# Fitting a nanobody to chalcone–flavanone isomerase

How does a binder satisfy a surface that is greasy in one place and charged right beside it? That was the problem posed by this site on chalcone–flavanone isomerase from Saussurea medusa, where strands and loops bearing hydrophobic side chains lie next to a helix of mixed lysines and glutamates. Every structure and binding effect described here was computed, not measured.

The target: MAPPPSSTSIQVESIVFPPSVKPPGATTTLFLGGAGVRGMEIQGNFVKFTGIGVYLEDKAIPSLAVKWKGKTAAELTDSVQFYRDIVTGPFEKFSQVTMILPLTGKQYSEKVSEMCIGVWKAQGTYTDADTATIEKFLEVFKDENFLPGSSILFTTSPTGSLTISFSKDGNIPEAATVVLENRKLAQTVIESVIGEHGVSPEAKQSLASRLSDFMTQFDEKATANVESQIGL

The starting nanobody: EVQLLESGGGEVQPGGSLRLSCAASGFTLEFYFMSWYRQAPGKQREWVSVILLAGITFYAESVKGRFTISRDNAKNTLYLQMSSLRAEDTAVYYCAKLDETSTGKIQLYWGQGTLVTVKP

Co-folded model of the target and the binder:
Amino acid sequence: MAPPPSSTSIQVESIVFPPSVKPPGATTTLFLGGAGVRGMEIQGNFVKFTGIGVYLEDKAIPSLAVKWKGKTAAELTDSVQFYRDIVTGPFEKFSQVTMILPLTGKQYSEKVSEMCIGVWKAQGTYTDADTATIEKFLEVFKDENFLPGSSILFTTSPTGSLTISFSKDGNIPEAATVVLENRKLAQTVIESVIGEHGVSPEAKQSLASRLSDFMTQFDEKATANVESQIGL
Amino acid sequence: EVQLLESGGGEVQPGGSLRLSCAASGFTLEFYFMSWYRQAPGKQREWVSVILLAGITFYAESVKGRFTISRDNAKNTLYLQMSSLRAEDTAVYYCAKLDETSTGKIQLYWGQGTLVTVKP
């Protein structure tokens, strides 16, 4: 059995993402896969809205290594399928969205809901059950106000649960706000960050670079462990 | 249906003031970035100002300190307060809604415009 990967913190603006966390809805401690800013170029000004940290269960490394070990960070960054394998992989995922600029829960959730519905309609997969899920999602956020430094926390289970939690100060809370059972929503939320049209190119690049290293590190530790067991 | 209806344009002397309004319908203005653009005769349309979701504003250098973008969410209306007007501010002024498509492209929805004329 290979030891878990060693991960370091990442700073995005004034936000520090710790190397590991155990958020509500996770069954184990998750390691920091990557982080980056969500921003937009507006008439010569790059406006930063949030810092986003993406965390993965340690099983993600051996799972992804089957196909992706040996690829450079650049090759991984350019691969739509690499990120798709993360989104759909059989491991826990966690996204921490920390505010740089304030937003209301209504503003955030309306934008995310519009994106989800747009994607599902384009795929031809939008159903009445999805409408009900979106209504629950909007209700969760309706009275929230997110000041700078506060966080929205999304934990995605491999079984299709989305656990939503809020933090006013960046600390990981012990209890979830809600659990929504909709695989499509759970996957779409993380795909919005790291998918083909993901909102944080910096987070995608960070994830590719760090996972490339972690897959190499996993292989070296696995090899050393086998050699130790057989006296080499 | 998205509609943007500008008003408040007119003739004004140099140094004067005007307030432009943009009544929005078919969407909730509060949830979108909103902008003003202008187009002088024979020129390309140029950006003037933007207001973000949290009320943070940015201005083109040529209007900074003279123009103020604002909104009234209860009236679903965007405003441009213009002061210290100059001849070069003469243009048709357009309200714009910034929309991001599902493919990540930025798309602008425009109103019909309102003419501001600053006498030479």

Residues are numbered sequentially along each chain, without an antibody numbering scheme.

At the start, the binder's CDR1 loop faced the helix, with E30, F31 and Y32 spread along the target from K106 to E114, while binder F33 rested on target M40, I42 and F49. CDR2 covered the target's strands and its L101 to L103 loop, CDR3 reached target R38 and H197, and the framework met target Q43. Each trial mutated the best design so far, which we will call the baseline.

## Trial 1: E30D

With E30D in CDR1, predicted affinity was lower. The glutamate had formed a backbone hydrogen bond to target Q107. Aspartate keeps the charge on a shorter side chain, but this variant could not be placed reliably, so the structural cause stayed unknown.

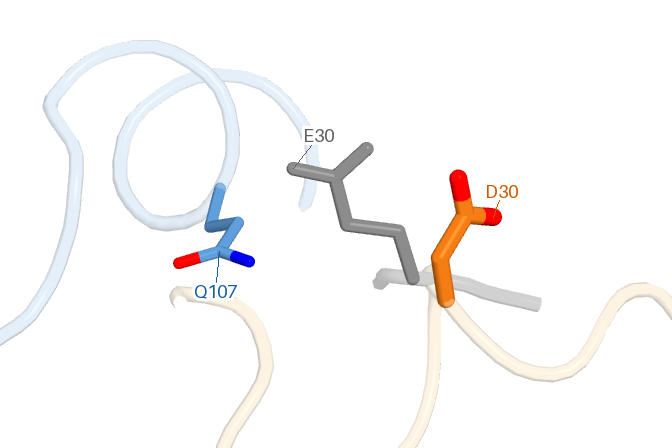
E30D beside target Q107, with the old side chain gray, the new one orange and target residues blue. Each close-up shows one of several predicted models, with close polar atoms joined by dashes; the text follows the consensus of the predictions, so the two can differ.

## Trial 2: L53T and T103H

The pair L53T and T103H ranked worse. In CDR2, L53 had lain against target L103 and Q107, and in CDR3, T103 had made a backbone hydrogen bond to target H197. Losing leucine's nonpolar surface may have mattered, but with an uncertain pose and simultaneous mutations, neither could be blamed alone.

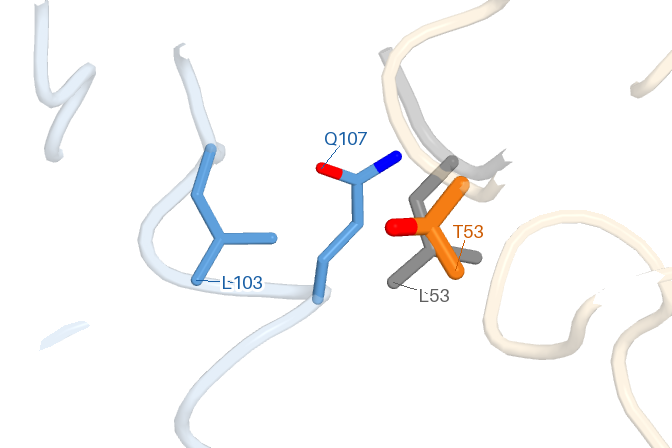
L53T with target L103 and Q107.

## Trial 3: T103S

T103S was expected to give a weaker binder. Serine lacks only threonine's methyl group and could in principle keep the backbone hydrogen bond to target H197. No dependable model of the complex emerged to explain the loss.

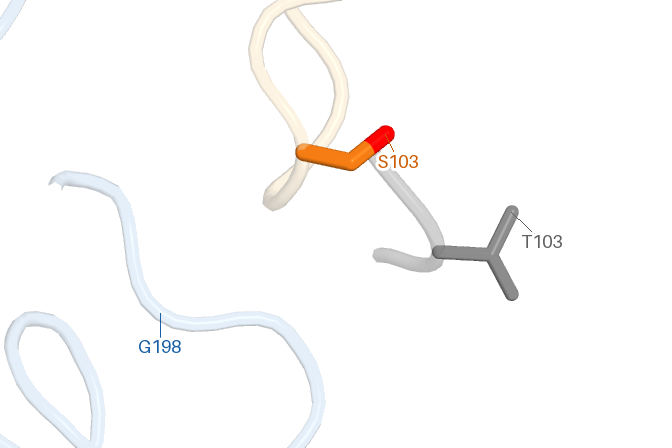
T103S near target G198, with the old binder laid onto the new pose.

## Trial 4: V50I and A54W

Combining V50I and A54W in CDR2 probably lowered predicted affinity. V50 had only grazed target I42, whereas A54 sat against target P102. Both mutations added bulk, so crowding was plausible, though the pose was too uncertain to show it. The starting design remained the baseline.

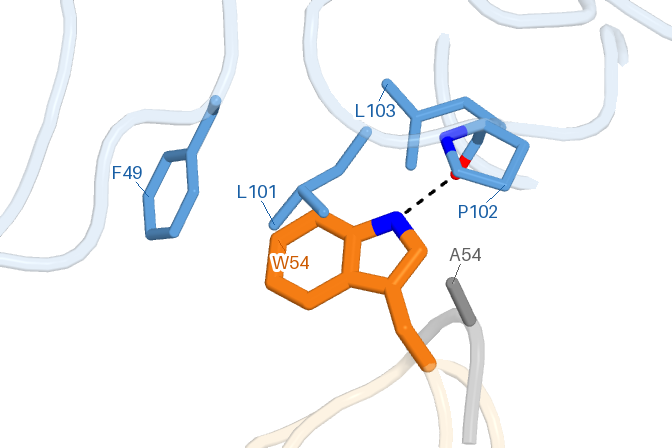
A54W among target F49, L101, P102 and L103.

## Trial 5: F31I

F31I ranked better and became the baseline. Phenylalanine had leaned on target K106, Q107 and E110. Isoleucine kept Q107 and E110, and the neighboring binder E30 took up the contact with K106, although binder E100 lost its salt bridge to target R38. A more compact hydrophobic group may have let CDR1 fit the helix more comfortably.

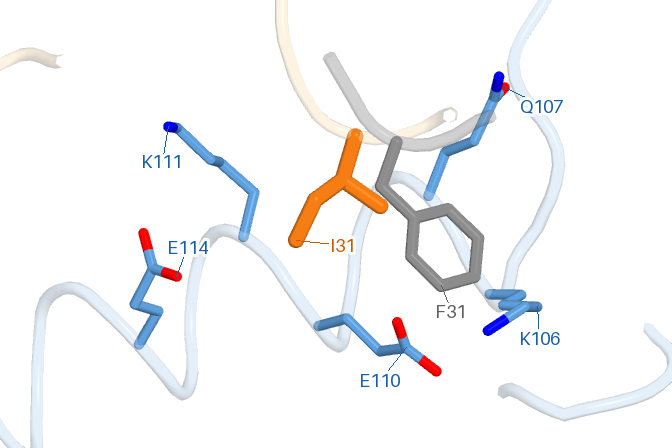
F31I with target K106, Q107, E110, K111 and E114.

## Trial 6: I31N

Predicted affinity was far lower with I31N. Isoleucine had nestled against target Q107 and E110, while the similarly sized but polar asparagine left the binder without a convincing placement. Even polar side chains have nonpolar stems, and covering those may be the job of position 31.

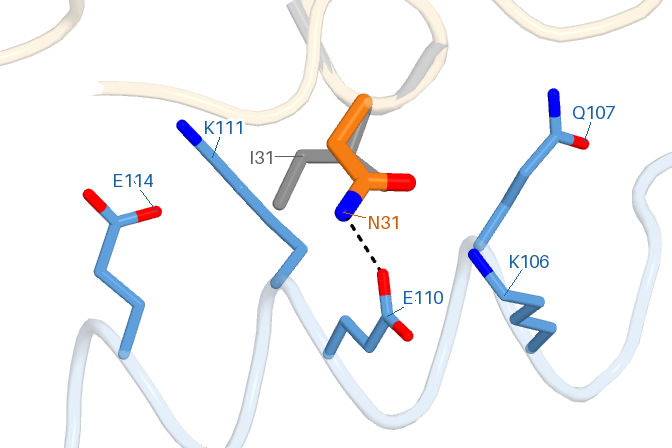
I31N with target K106, Q107, E110, K111 and E114.

## Trial 7: A54T

A54T ranked far worse. Alanine had rested on target P102, and no trustworthy pose was found with threonine. Together with the earlier tryptophan variant, this suggested that the spot has little room for more than a methyl group.

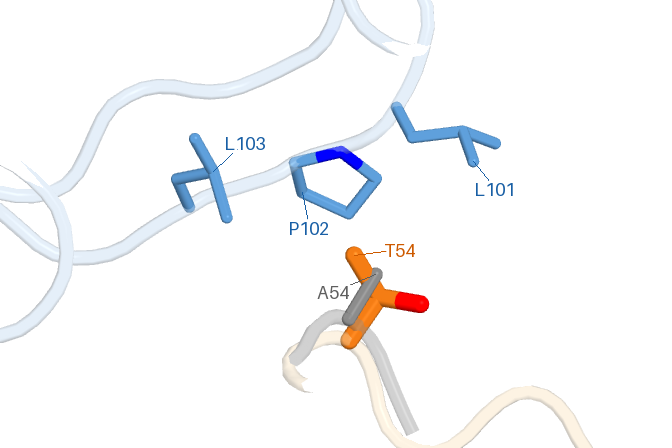
A54T beside target L101, P102 and L103.

## Trial 8: E30D and G104Y

E30D together with G104Y gave slightly lower predicted affinity. D30 formed a salt bridge with target K106, but gave up glutamate's packing against K106 and Q107 and sat near the like charge of target E110. In CDR3, Y104 lay against target H197, which glycine had hardly reached, while binder T103 lost its hydrogen bond there. Gains and losses may have nearly cancelled, and neither mutation was kept.

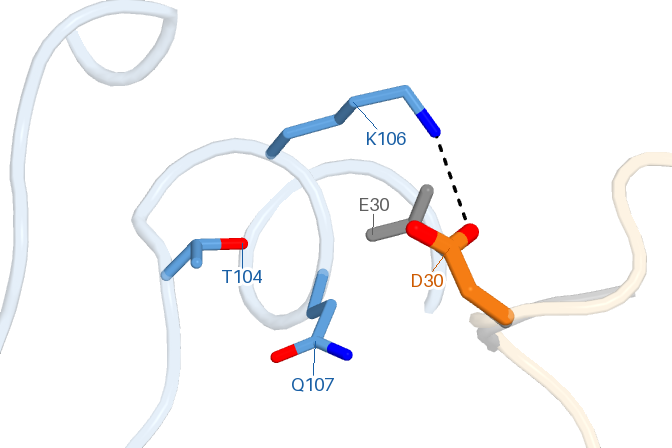
E30D with target T104, K106 and Q107.

## Trial 9: E30S

The E30S variant was expected to be a weaker binder. Serine preserved the backbone hydrogen bond to target Q107 but not the packing along K106 and Q107. Binder E100 regained its salt bridge to target R38 without rescuing the design, so side-chain reach at position 30 seemed to matter.

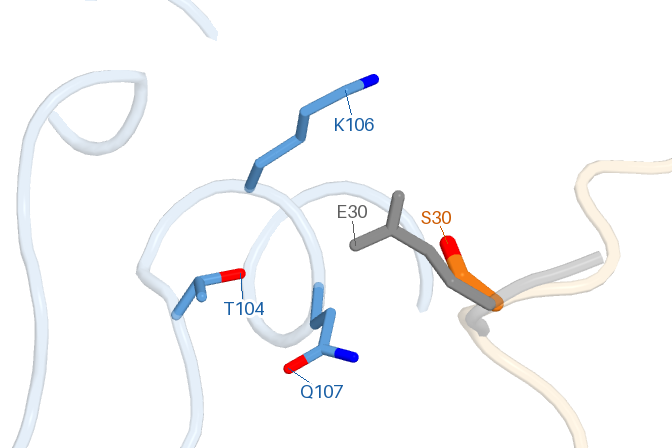
E30S with target T104, K106 and Q107.

## Trial 10: E30K

Reversing the charge with E30K left predicted affinity far lower. Glutamate had lain alongside target K106, where another lysine might be repelled. That remained an inference, because the new complex was not modelled with confidence.

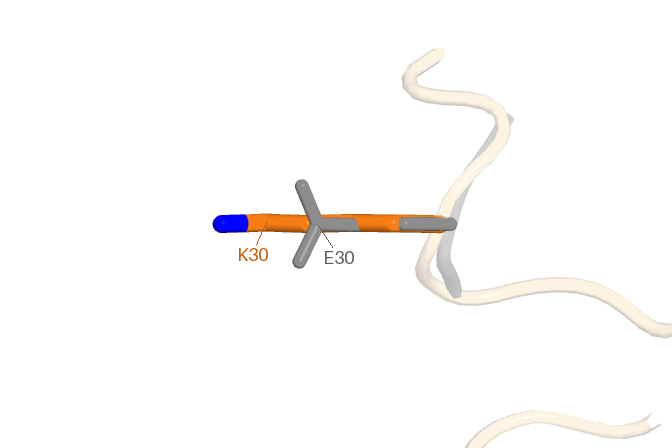
E30K, with the old binder laid onto the new pose and no target residue close enough to draw.

## Trial 11: F33P

F33P left predicted affinity about the same. Phenylalanine had covered target M40, I42 and F49, and proline reached only M40. Binder E100 and I106 also closed in on that methionine, perhaps making up for the missing aromatic ring. The baseline kept F33.

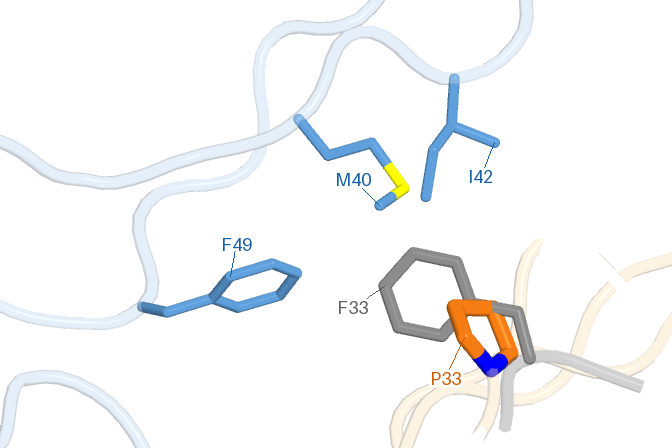
F33P with target M40, I42 and F49.

## Trial 12: E30D

E30D, now alone on the I31 baseline, ranked worse. Aspartate again traded packing against target K106 and Q107 for a salt bridge to K106, with the negative target E110 close by. On a helix of mixed charge, it seems, a new ion pair need not repay lost packing and a repulsive neighbor.

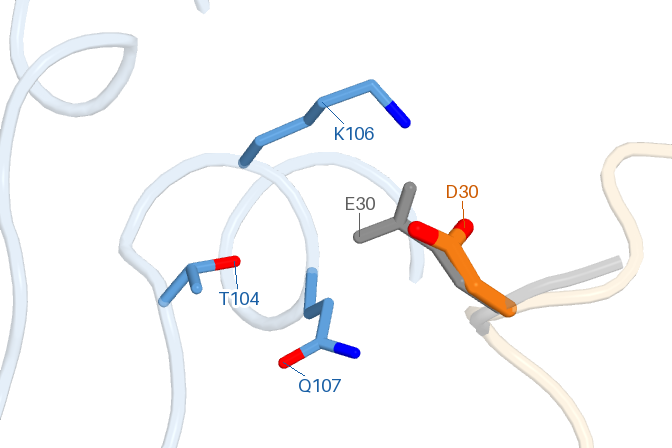
E30D beside target T104, K106 and Q107.

## Trial 13: F58S

With F58S in CDR2, the design was expected to be a far weaker binder. The ring had covered target N45 and V47, a surface that a small polar serine could hardly shield. Lost packing was the likely cause, although the variant had no reliable pose to confirm it.

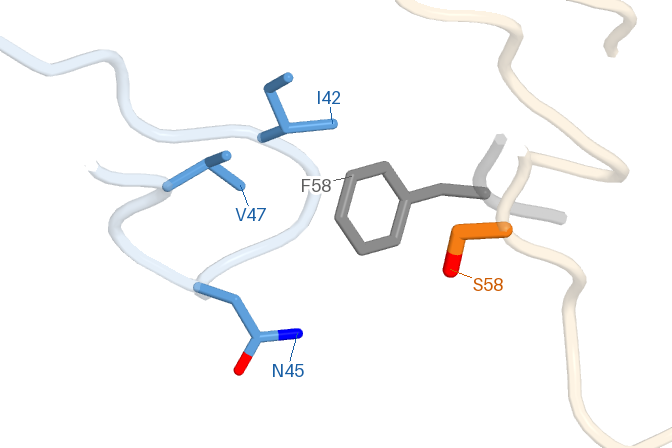
F58S with target I42, N45 and V47.

## Trial 14: E30T

E30T ranked far worse. Threonine is short and branches close to the backbone, so it presumably could not follow glutamate's path along target K106 and Q107. Its placement was uncertain, which left unexplained why it cost more than serine.

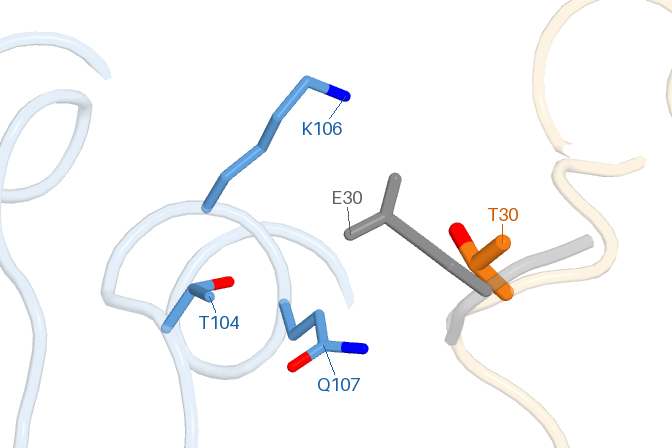
E30T with target T104, K106 and Q107.

## Trial 15: F33P and G104Y

F33P with G104Y gave far higher predicted affinity, and both entered the baseline. The binder shifted its pose. Where glycine had merely brushed target H197, Y104 now lay among target V37, R38, G39, F46, S200 and P201. It hydrogen-bonded to the backbones of target V37 and E202, and its own backbone paired with that of target E41.

P33 kept only target M40, and binder L98 replaced L52 against target I42. Recall that proline alone had been neutral, and that tyrosine, alongside F33 and D30, had only reached target H197. Removing the bulky phenylalanine may have allowed the shift that seated the tyrosine.

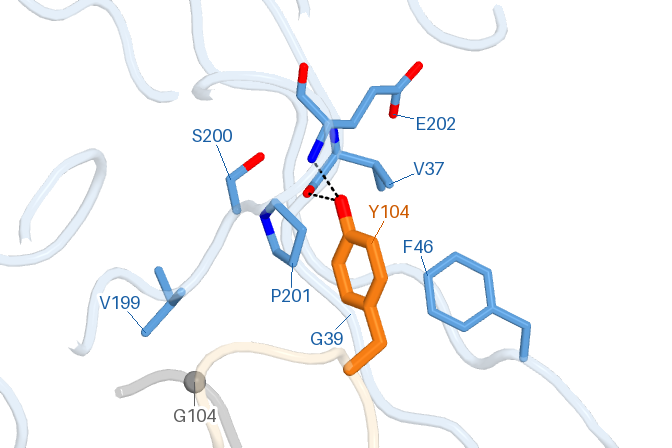
G104Y with target V37, G39, F46, V199, S200, P201 and E202, the old binder laid onto the new pose.

## Trial 16: L52V and T103S

After L52V and T103S, predicted affinity was essentially unchanged, and the baseline stood. L52 had been only loosely in touch with the target, and valine settled against target F49. Serine, like threonine, just skimmed target P201. Both positions appeared fairly tolerant in this pose, although T103S had ranked worse in the starting design.

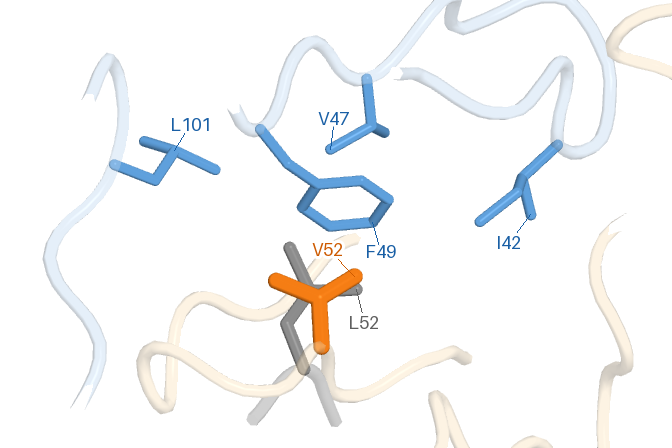
L52V with target I42, V47, F49 and L101.

## Trial 17: E30Y

E30Y ranked slightly better and was carried forward. Glutamate's salt bridge to target K106, formed in the shifted pose, gave way to hydrogen bonds with both K106 and E110. The ring lay along target K106, Q107 and E110, and the backbone bond to Q107 survived. Long and uncharged, tyrosine plausibly suited the helix by engaging either charge while repelling neither.

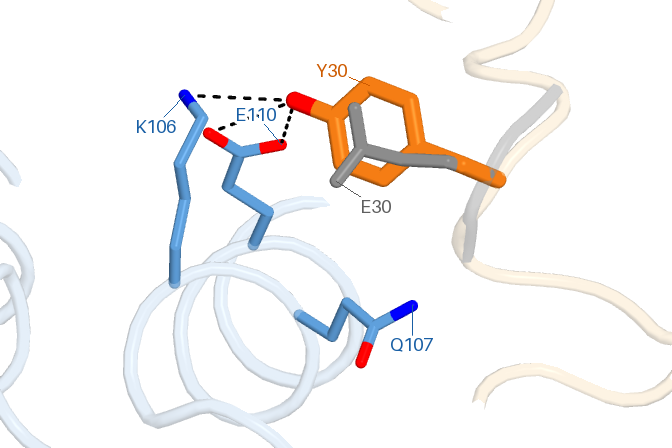
E30Y with target K106, Q107 and E110.

## Trial 18: Y104G

Restoring glycine with Y104G made predicted affinity far lower. The backbone pairing with target E41 remained, but the hydrogen bonds to target V37 and E202 vanished along with all the ring's packing. Because P33 was still present, this trial isolated the tyrosine side chain as a major contributor.

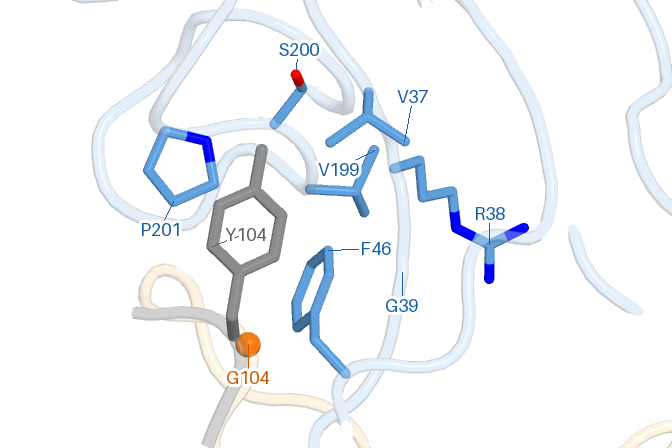
Y104G with target V37, R38, G39, F46, V199, S200 and P201.

## Trial 19: Y30D and Y104G

The variant carrying Y30D and Y104G was expected to be a far weaker binder. D30 kept the backbone bond to target Q107, but lost the ring's contacts and sat near the like charge of target E110. The pose shifted, and G104 left target E41 to hover by H197. Removing Y104 had been very costly by itself, so aspartate's share was unclear.

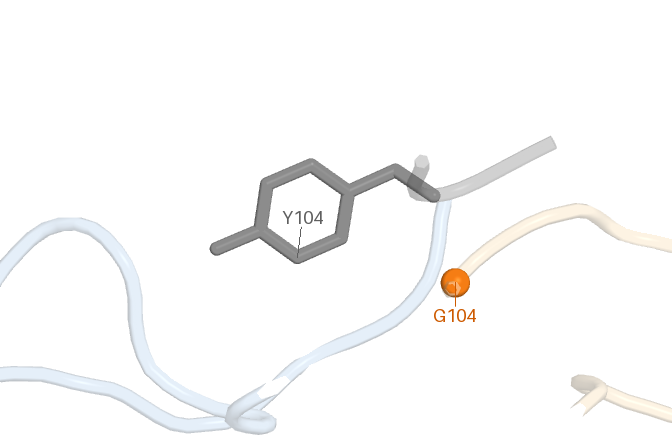
Y104G, with the old binder laid onto the new pose and no target residue near enough to draw.

## The resulting design

The best design was that of trial 17, carrying E30Y, F31I, F33P and G104Y. It ranked far better than the start, and its interface was predicted with confidence.

Its sequence: EVQLLESGGGEVQPGGSLRLSCAASGFTLYIYPMSWYRQAPGKQREWVSVILLAGITFYAESVKGRFTISRDNAKNTLYLQMSSLRAEDTAVYYCAKLDETSTYKIQLYWGQGTLVTVKP

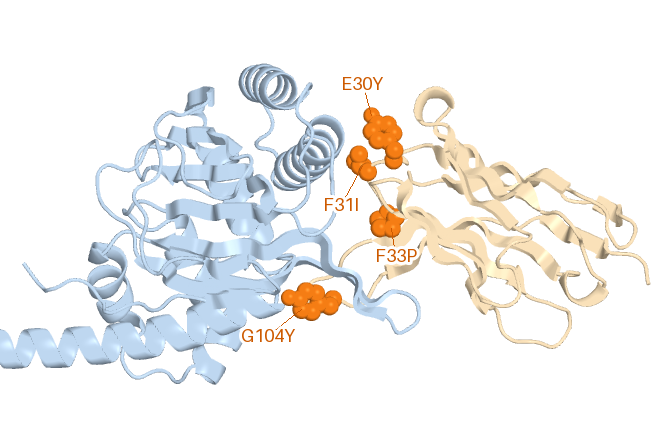
The whole final complex, with the target pale blue, the binder pale orange and the side chains that differ from the start as orange spheres.

## What this target wants from a binder

Above all, the predictions favored tyrosine at binder position 104, in company with proline at 33. There the ring could lie between the target's strands and its S200 to E202 segment while hydrogen-bonding to the backbone. Along the charged helix, they favored a long side chain without positive charge at binder position 30, with tyrosine slightly ahead of glutamate, and a compact hydrophobic residue at 31. Binder Y32, never varied, added hydrogen bonds to target K111 and E114.

Nonpolar contacts completed the modelled interface, with binder L53 against target L103, a small A54 against target P102, and binder L98 and I106 against target I42 and M40. The predictions argued against short or positive side chains at 30, asparagine at 31, added bulk at 54, glycine at 104 and, at least in the earlier pose, serine at 58. Overall, they favored close packing backed by hydrogen bonds, and an extra salt bridge was no guarantee of a better design.